Scientist: The target is a putative bacterial peroxiredoxin, with the sequence MAKFLFVLSRGLEDPTRATRCMQLAHIARQEGHEVSIFLVDDGVVFAKKGMAENVVAPTGDEMNTYMDFLVQGKVPFYV

The starting binder is an antibody Fv: VH: DVQLQESGPSLVKPSQTLSLTCSVTGDSISLSISSWIRKFPGNRLEYMGYVHFNGSTYYNPSLKSRISITRDTSKNQYYLDLNSVTTEDTATYYCANDTEEYWGQGTLVTVSA VL: DIVLTQSPATLSVTPGNSVSLSCRASQSIHQFLHWYQQKSHESPRLLIKFASESLSGIPSRFSGSGSGTDFTLSINSVETEDFGMYFCQQNLEPPDTFGGGTKLEIK

Structure prediction before any mutation:
């Protein structure tokens, strides 16, 4: 089990990086690694209610899907 | 020091909606994960769902059409609504917050005609 | 859903003796397995997270081991306060699931 810290510094202006960060954290967790999320700079917007709900990557992936998996897994989020 | 307390009816009739309140002190629910778990007779535990710190929800697929979890951050309370209950929903209902280290005392809800 | 199977269902022990409780997952959950204690008329209490990490304030006689599909909670020198129900829980794949529990009782 490795321990990863995923740092998100992009907000609503970059839906691809925001969604990819959560997706990769989820994948790393599914592969048996402990993960944590650090929201910094523009990424702190996602600590507010509803901000992730409208973030969809150009691929159609929804950020909130991965956020929900991480939260149910009790993954720590730091601000 | 964090405390959670469930409140609501102890008896609900079949086909009605079971509604429970979790009151939280010592921590803000706007910064944490707010969960509902139930324990059936015979000691089977079921994770029902949660509302997480940003207001999004997750529901166990076995309950998805019947369950709603909402919150009121100004009152530091969150709520469970379970529609169309049957006797199989008789259980002790717990609210739990963050790391699940903090659990309420539990409230027994009996579904009976 | 991931099924957790706990055995034995009931374990009778004389205080001072040591016991091991088993939890087996229907597919690999790596180390995403957590152990709870629930005494009569109390809420569940988290003892061990991530298979082997003890929470602060948990007596050192409690320890967890395992990974993948087979997990063990060990209690060295059982004390009278340890009697009650023990549950395992996984949170790798939603929904979270719990084992059926092991009742630890006085012999």
């Amino acid at each position: 089990m490795a321990k990863f810290l995923f740092v998100l510094s992009r907000g609503l202006e970059d839906p691809t990086r925001a969604t990819r960060c959560m997706q990769l954290a989820h994948i790393a967790r599914q592969e048996g690694h402990e993960v944590s999320i650090f929201l910094v700079d523009d990424g702190v917007v996602f600590a507010k209610k509803g901000m992730a709900e409208n973030v969809v990557a150009p691929t159609g992936d929804e950020m909130n899907t991965y956020m929900d998996f991480l939260v149910q897994g009790k993954v720590p989020f730091y601000v | 020091d964090v405390q959670l307390q469930e409140s609501g009816p102890s008896l609900v009739k079949p086909s009605q909606t079971l509604s429970l309140t979790c009151s939280v002190t010592g921590d803000s629910i706007s910064l944490s994960i707010s969960s509902w778990i139930r324990k059936f007779p015979g000691n089977r535990l079921e994770y029902m769902g949660y509302v997480h710190f940003n207001g999004s929800t997750y529901y166990n697929p076995s309950l998805k059409s019947r369950i709603s979890i909402t919150r009121d951050t100004s009152k530091n309370q969150y709520y469970l609504d379970l529609n169309s209950v049957t006797t199989e929903d008789t259980a002790t209902y717990y609210c739990a917050n963050d790391t699940e280290e903090y659990w309420g005392q539990g409230t027994l809800v009996t579904v009976s005609a | 859903d991931i099924v957790l199977t706990q055995s034995p269902a009931t374990l009778s022990v004389t205080p001072g003796n040591s016991v091991s409780l088993s939890c087996r997952a229907s597919q690999s959950i790596h180390q995403f397995l957590h152990w709870y204690q629930q005494k009569s008329h109390e809420s569940p209490r988290l003892l061990i997270k991530f298979a082997s990490e003890s929470l602060s304030g948990i007596p050192s006689r409690f320890s967890g081991s395992g990974s993948g599909t087979d997990f063990t909670l060990s209690i060295n020198s059982v004390e009278t306060e340890d009697f009650g129900m023990y549950f395992c829980q996984q949170n790798l794949e939603p929904p979270d699931t719990f084992g059926g529990g092991t009742k630890l009782e006085i012999k």

Where does it sit?

Colleague: Across the helical residues R29, Q30, V71 and Q72, the loop running from K74 to F77, and the N-terminus. H: and L: mark the antibody's heavy and light chains, each numbered sequentially, and target residues have no prefix. Every structure and binding effect here is computed, not measured.

Scientist: The first step makes H:T99S, H:E100D and L:H30Y. H:T99 grazes K74, H:E100 forms a salt bridge with it, and L:H30 hydrogen-bonds to the Q30 backbone beside G32. What happens?

Colleague: Computed binding holds level, so the start remains the incumbent, our best so far. Aspartate keeps the salt bridge, and tyrosine keeps the hydrogen bond while reaching E31. The replacements seem to do the same jobs.

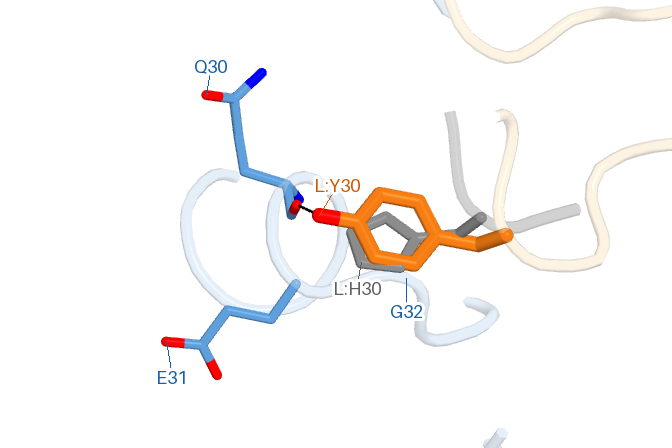
L:H30Y near Q30, E31 and G32, with the old side chain gray, the new one orange and target residues blue. Only one of the repeated predictions is pictured each time, with dashes for its possible hydrogen bonds; the text counts only contacts that most of the models share.

Scientist: How about H:Y58L with L:F32W? H:Y58 rests against Q72, and L:F32 against R29 and G32.

Colleague: That is expected to hurt. No reliable pose emerges, so there are no contacts to explain it, though tryptophan may be too bulky there.

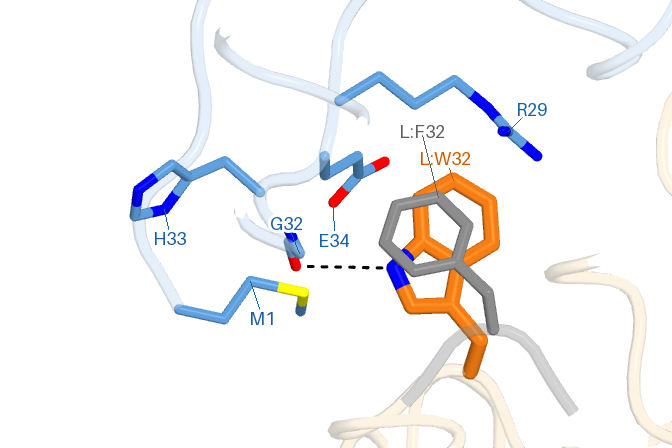
L:F32W with M1, R29, G32, H33 and E34.

Scientist: And H:Y58V with L:H30K, changing the residues that meet Q72 and the Q30 backbone?

Colleague: No real change is predicted, and the incumbent stays. Valine still touches Q72 and lysine keeps the hydrogen bond, so neither position appears to need a ring.

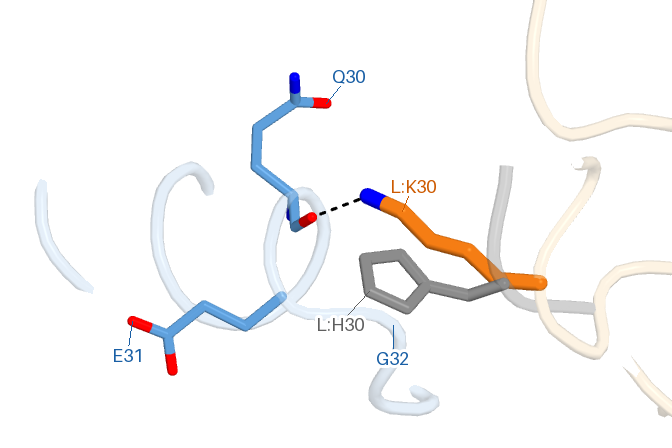
L:H30K with Q30, E31 and G32.

Scientist: Next are H:D98G and L:N91H, in the CDR3 loops. H:D98 has no steady contact, while L:N91 hydrogen-bonds to R29 and the G73 backbone.

Colleague: Computed binding goes up, and both enter the incumbent. The glycine backbone hydrogen-bonds to K74, and histidine lies against that lysine while keeping the backbone bond to R29. L:Q31 also gains a bond to the M1 backbone. A closer fit around K74 may be the reason, but neither replacement can be credited alone.

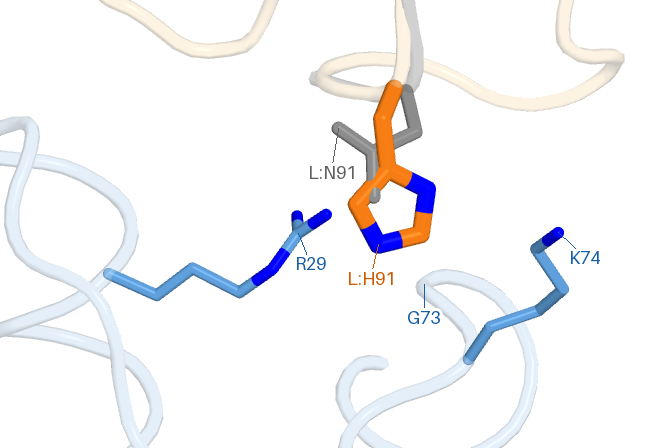
L:N91H with R29, G73 and K74, the old binder overlaid on the new pose.

Scientist: Now H:H52M, H:N54D and L:F50E. H:H52 touches V71 and bonds to the V75 backbone, H:N54 touches A47 and pairs backbones with K49, and L:F50 covers M1 and E34.

Colleague: Computed binding goes down sharply, with no dependable pose. One plausible cause is the glutamate, which removes a nonpolar surface from M1 and puts negative charge near E34.

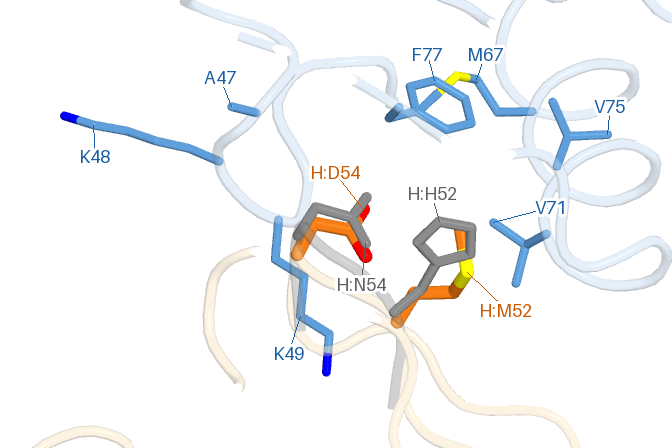
H:N54D and H:H52M with A47, K49, V71, V75 and F77.

Scientist: What about H:H52M with L:Q31W? That alters the same histidine, plus the glutamine bonded to the M1 backbone.

Colleague: The pair is expected to hurt. Methionine touches V71 and F77, and tryptophan touches M1, but both backbone hydrogen bonds vanish. Nonpolar contact may not make up for them.

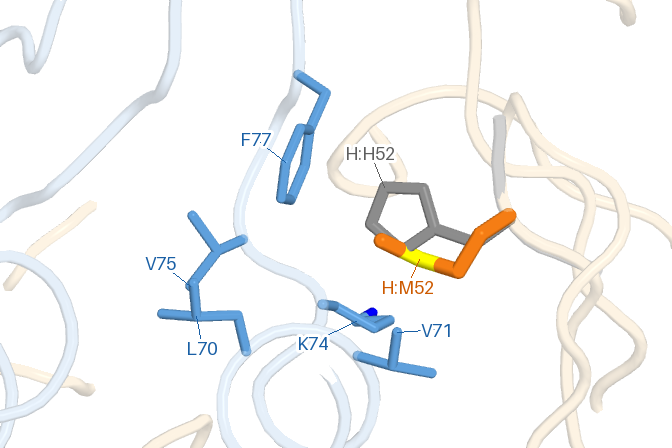
H:H52M with L70, V71, K74, V75 and F77.

Scientist: Then L:Q31Y with L:E53T? L:Q31 holds M1, and L:E53 forms a salt bridge with K3 while sitting near the like-charged E34.

Colleague: Down goes computed binding. Tyrosine touches M1 without the hydrogen bond, and threonine hardly reaches K3. Those losses perhaps outweigh any relief from repulsion.

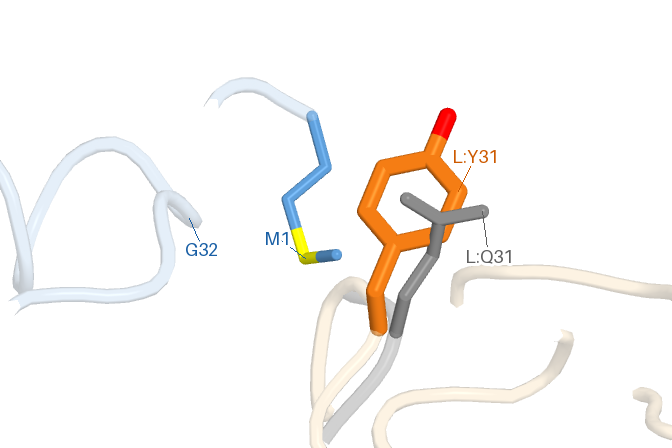
L:Q31Y with M1 and G32.

Scientist: Take H:E100D, L:F32Y and L:P94S. The old residues bridge to K74, lie against M1, R29 and G32, and touch Q72, respectively.

Colleague: Together they are expected to hurt. The salt bridge survives, and tyrosine and serine bond to the backbones of H33 and Q72. However, L:Y32 leaves M1 and L:Q31 loses its bond there. New hydrogen bonds may merely replace bonds to water, and losing proline could loosen the loop.

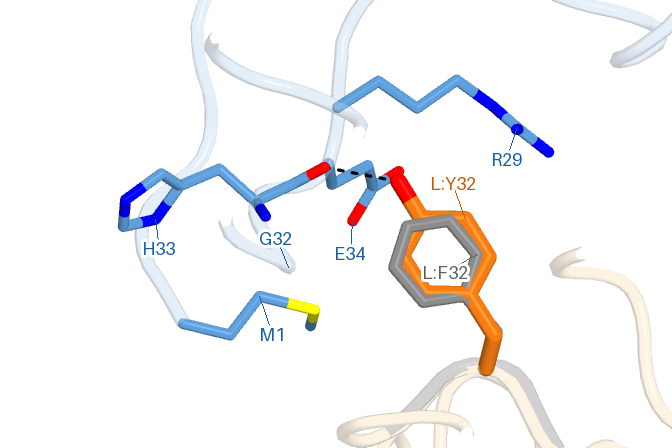
L:F32Y with M1, R29, G32, H33 and E34.

Scientist: What of H:S56R and H:G98A? The serine skims K49 and V71, and the glycine backbone bonds to K74.

Colleague: Computed binding is essentially unchanged, so neither is kept. Arginine forms salt bridges with the target's E53 and D68, bonds to N64 and touches M67 and V71, while alanine loses the K74 bond. The effects may cancel, or exposed salt bridges may be worth little.

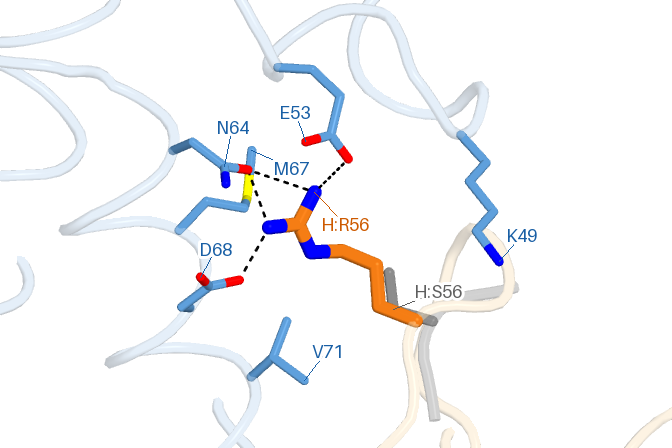
H:S56R with K49, E53, N64, M67, D68 and V71.

Scientist: Consider H:H52R, L:Q31Y and L:F50E. The old residues meet V71 and V75, M1, and M1 and E34, in that order.

Colleague: These are expected to hurt badly, and no pose can be trusted. Arginine might crowd its site and repel K74. Both sets containing L:F50E fall steeply, but both also replace H:H52, so the blame cannot be separated.

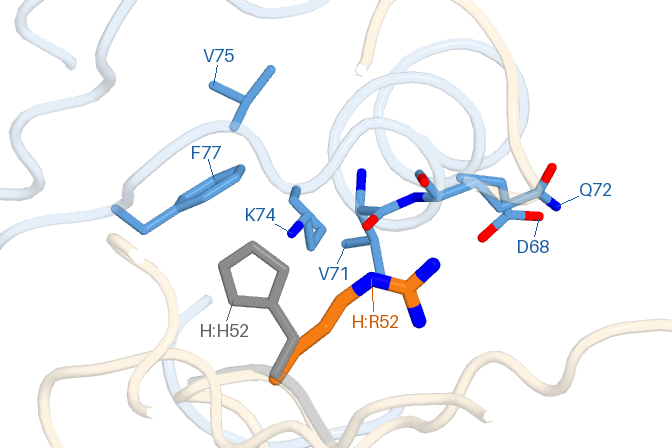
H:H52R with D68, V71, Q72, K74, V75 and F77, the variant overlaid on the earlier pose.

Scientist: And H:F53I with H:S56N? The phenylalanine nestles among L39, A47, M67 and F77, while the serine only brushes K49 and V71.

Colleague: The prediction is about even, and the incumbent stands. Isoleucine retains only F77, and asparagine stays peripheral. L:Q31 also loses its M1 bond, so that loss alone probably doesn't account for the earlier drops. The contacts don't explain this tolerance.

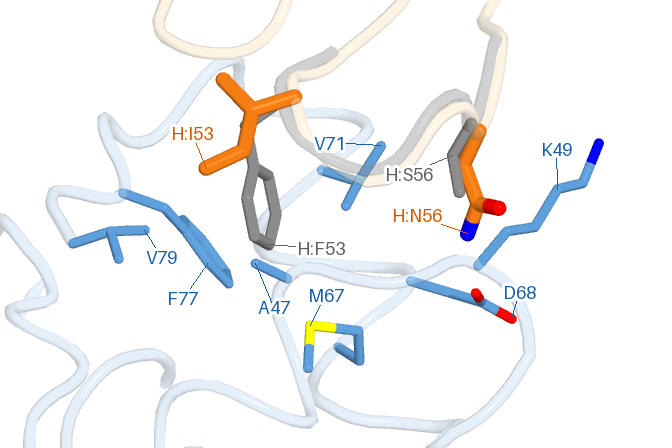
H:F53I and H:S56N with A47, K49, M67, D68, V71 and F77.

Scientist: Next, H:Y50F, H:E100D and L:L92I. H:Y50 bonds to the V71 and Q72 backbones and touches Q72 and K74. H:E100 bridges to K74, and the L:L92 backbone bonds to R29.

Colleague: This step is expected to help, and all three join the incumbent. Phenylalanine gives up the hydrogen bonds and lies against V71, Q72 and K74, while the other two keep their contacts. The ring may settle better without a hydroxyl to bury. H:E100D has also appeared in level and poorer designs, so its share is unclear.

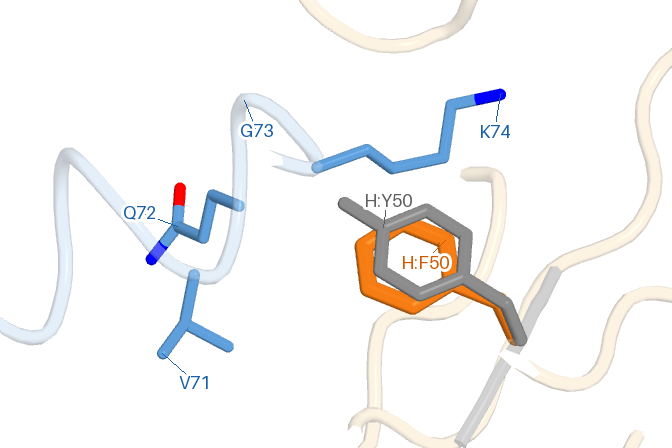
H:Y50F with V71, Q72, G73 and K74.

Scientist: How do H:T99S, L:H30K and L:I92Y fare? H:T99 touches P76, L:H30 bonds to the Q30 backbone, and the L:I92 backbone bonds to R29.

Colleague: Computed binding stays put, as does the incumbent. Serine nearly lets go of P76. Lysine loses the Q30 bond, but tyrosine makes one and keeps the R29 bond, possibly an even trade.

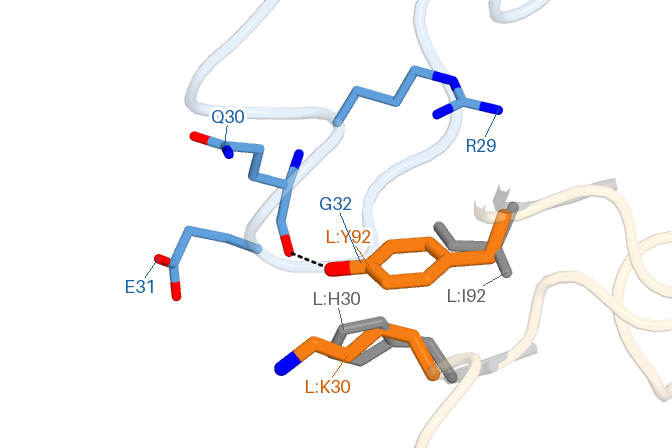
L:H30K and L:I92Y with R29, Q30, E31 and G32.

Scientist: Suppose we make H:F50Y and H:H52Y. H:F50 lies against V71, Q72 and K74, and H:H52 meets V71 and the V75 backbone.

Colleague: Computed binding goes down. H:Y50 regains its hydrogen bonds and H:Y52 bonds to the L70 and V75 backbones, yet H:F53 loses L39 and M67. The larger side chains may shift CDR-H2 unfavorably.

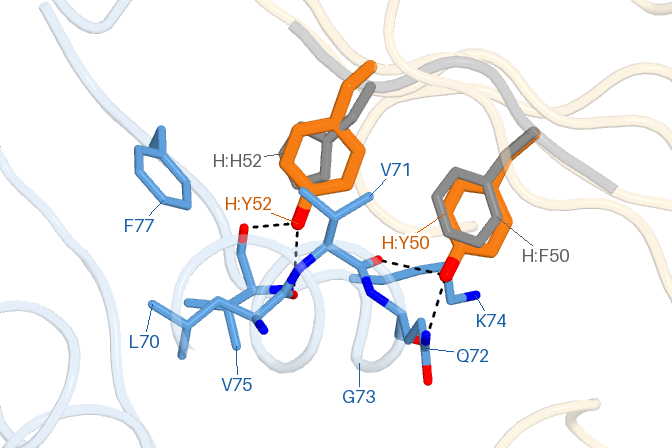
H:H52Y and H:F50Y with L70, V71, Q72, K74, V75 and F77.

Scientist: And H:F50Y with H:N54W, changing that same ring and the asparagine whose backbone pairs with K49?

Colleague: That is expected to hurt a great deal. Tryptophan reaches M67, V71 and F77, but the K49 pairing goes and H:F53 again loses L39 and M67. Tryptophan probably competes for that patch and distorts the loop, though the restored tyrosine may contribute.

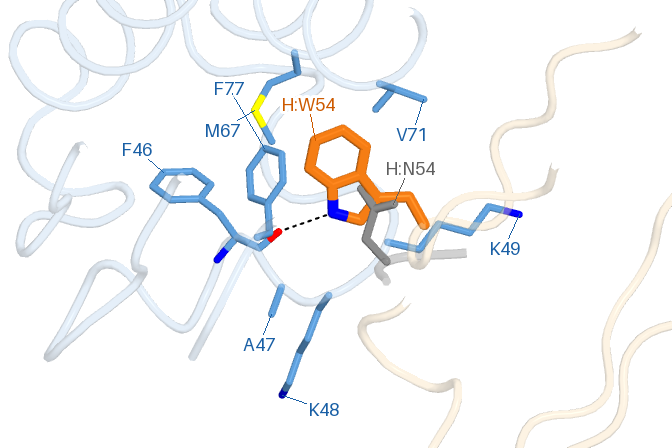
H:N54W with A47, K49, M67, V71 and F77.

Scientist: Which design comes out best?

Colleague: The one carrying H:Y50F, H:D98G, H:E100D, L:N91H and L:L92I. Its computed binding is far above the start's, with moderate confidence in the interface. Its sequence is VH: DVQLQESGPSLVKPSQTLSLTCSVTGDSISLSISSWIRKFPGNRLEYMGFVHFNGSTYYNPSLKSRISITRDTSKNQYYLDLNSVTTEDTATYYCANGTDEYWGQGTLVTVSA VL: DIVLTQSPATLSVTPGNSVSLSCRASQSIHQFLHWYQQKSHESPRLLIKFASESLSGIPSRFSGSGSGTDFTLSINSVETEDFGMYFCQQHIEPPDTFGGGTKLEIK

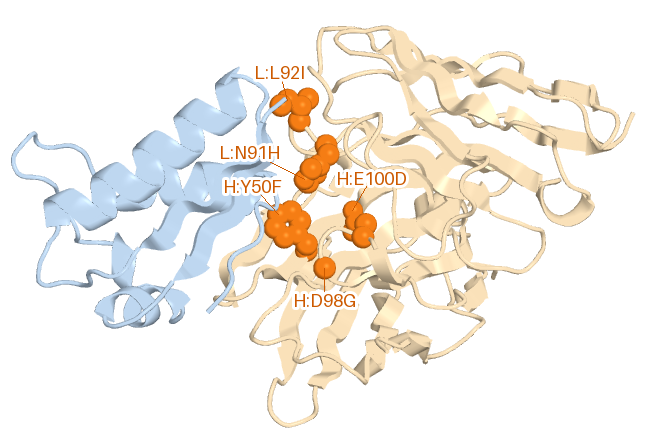
The whole final complex, with the target pale blue, the binder pale orange and side chains that differ from the start as orange spheres.

Scientist: So what does this target want from a binder?

Colleague: The predictions favor surrounding K74, with acidic side chains at H:100 and L:96, a hydrogen bond from H:Y47, and H:I33, H:F50 and L:H91 alongside. Glycine at H:98 belongs to the favored combination, although its K74 bond is not seen in the final model.

In CDR-H2, they favor phenylalanine at H:50 against V71 and Q72, a compact hydrogen-bonding histidine at H:52, a hydrophobe at H:53 against F77, and asparagine at H:54 pairing backbones with K49. On the light chain, they favor L:Q31 and L:F50 at M1, L:F32 against R29 and G32, L:E53 facing K3, and backbone bonds from L:91 and L:92 to R29. L:30, H:56 and H:99 look tolerant.

They disfavor designs with bulkier residues at H:52, H:54, L:31 or L:32, or an acid at L:50 beside E34, although these replacements always come with others. Extra contacts alone are no guarantee of better computed binding.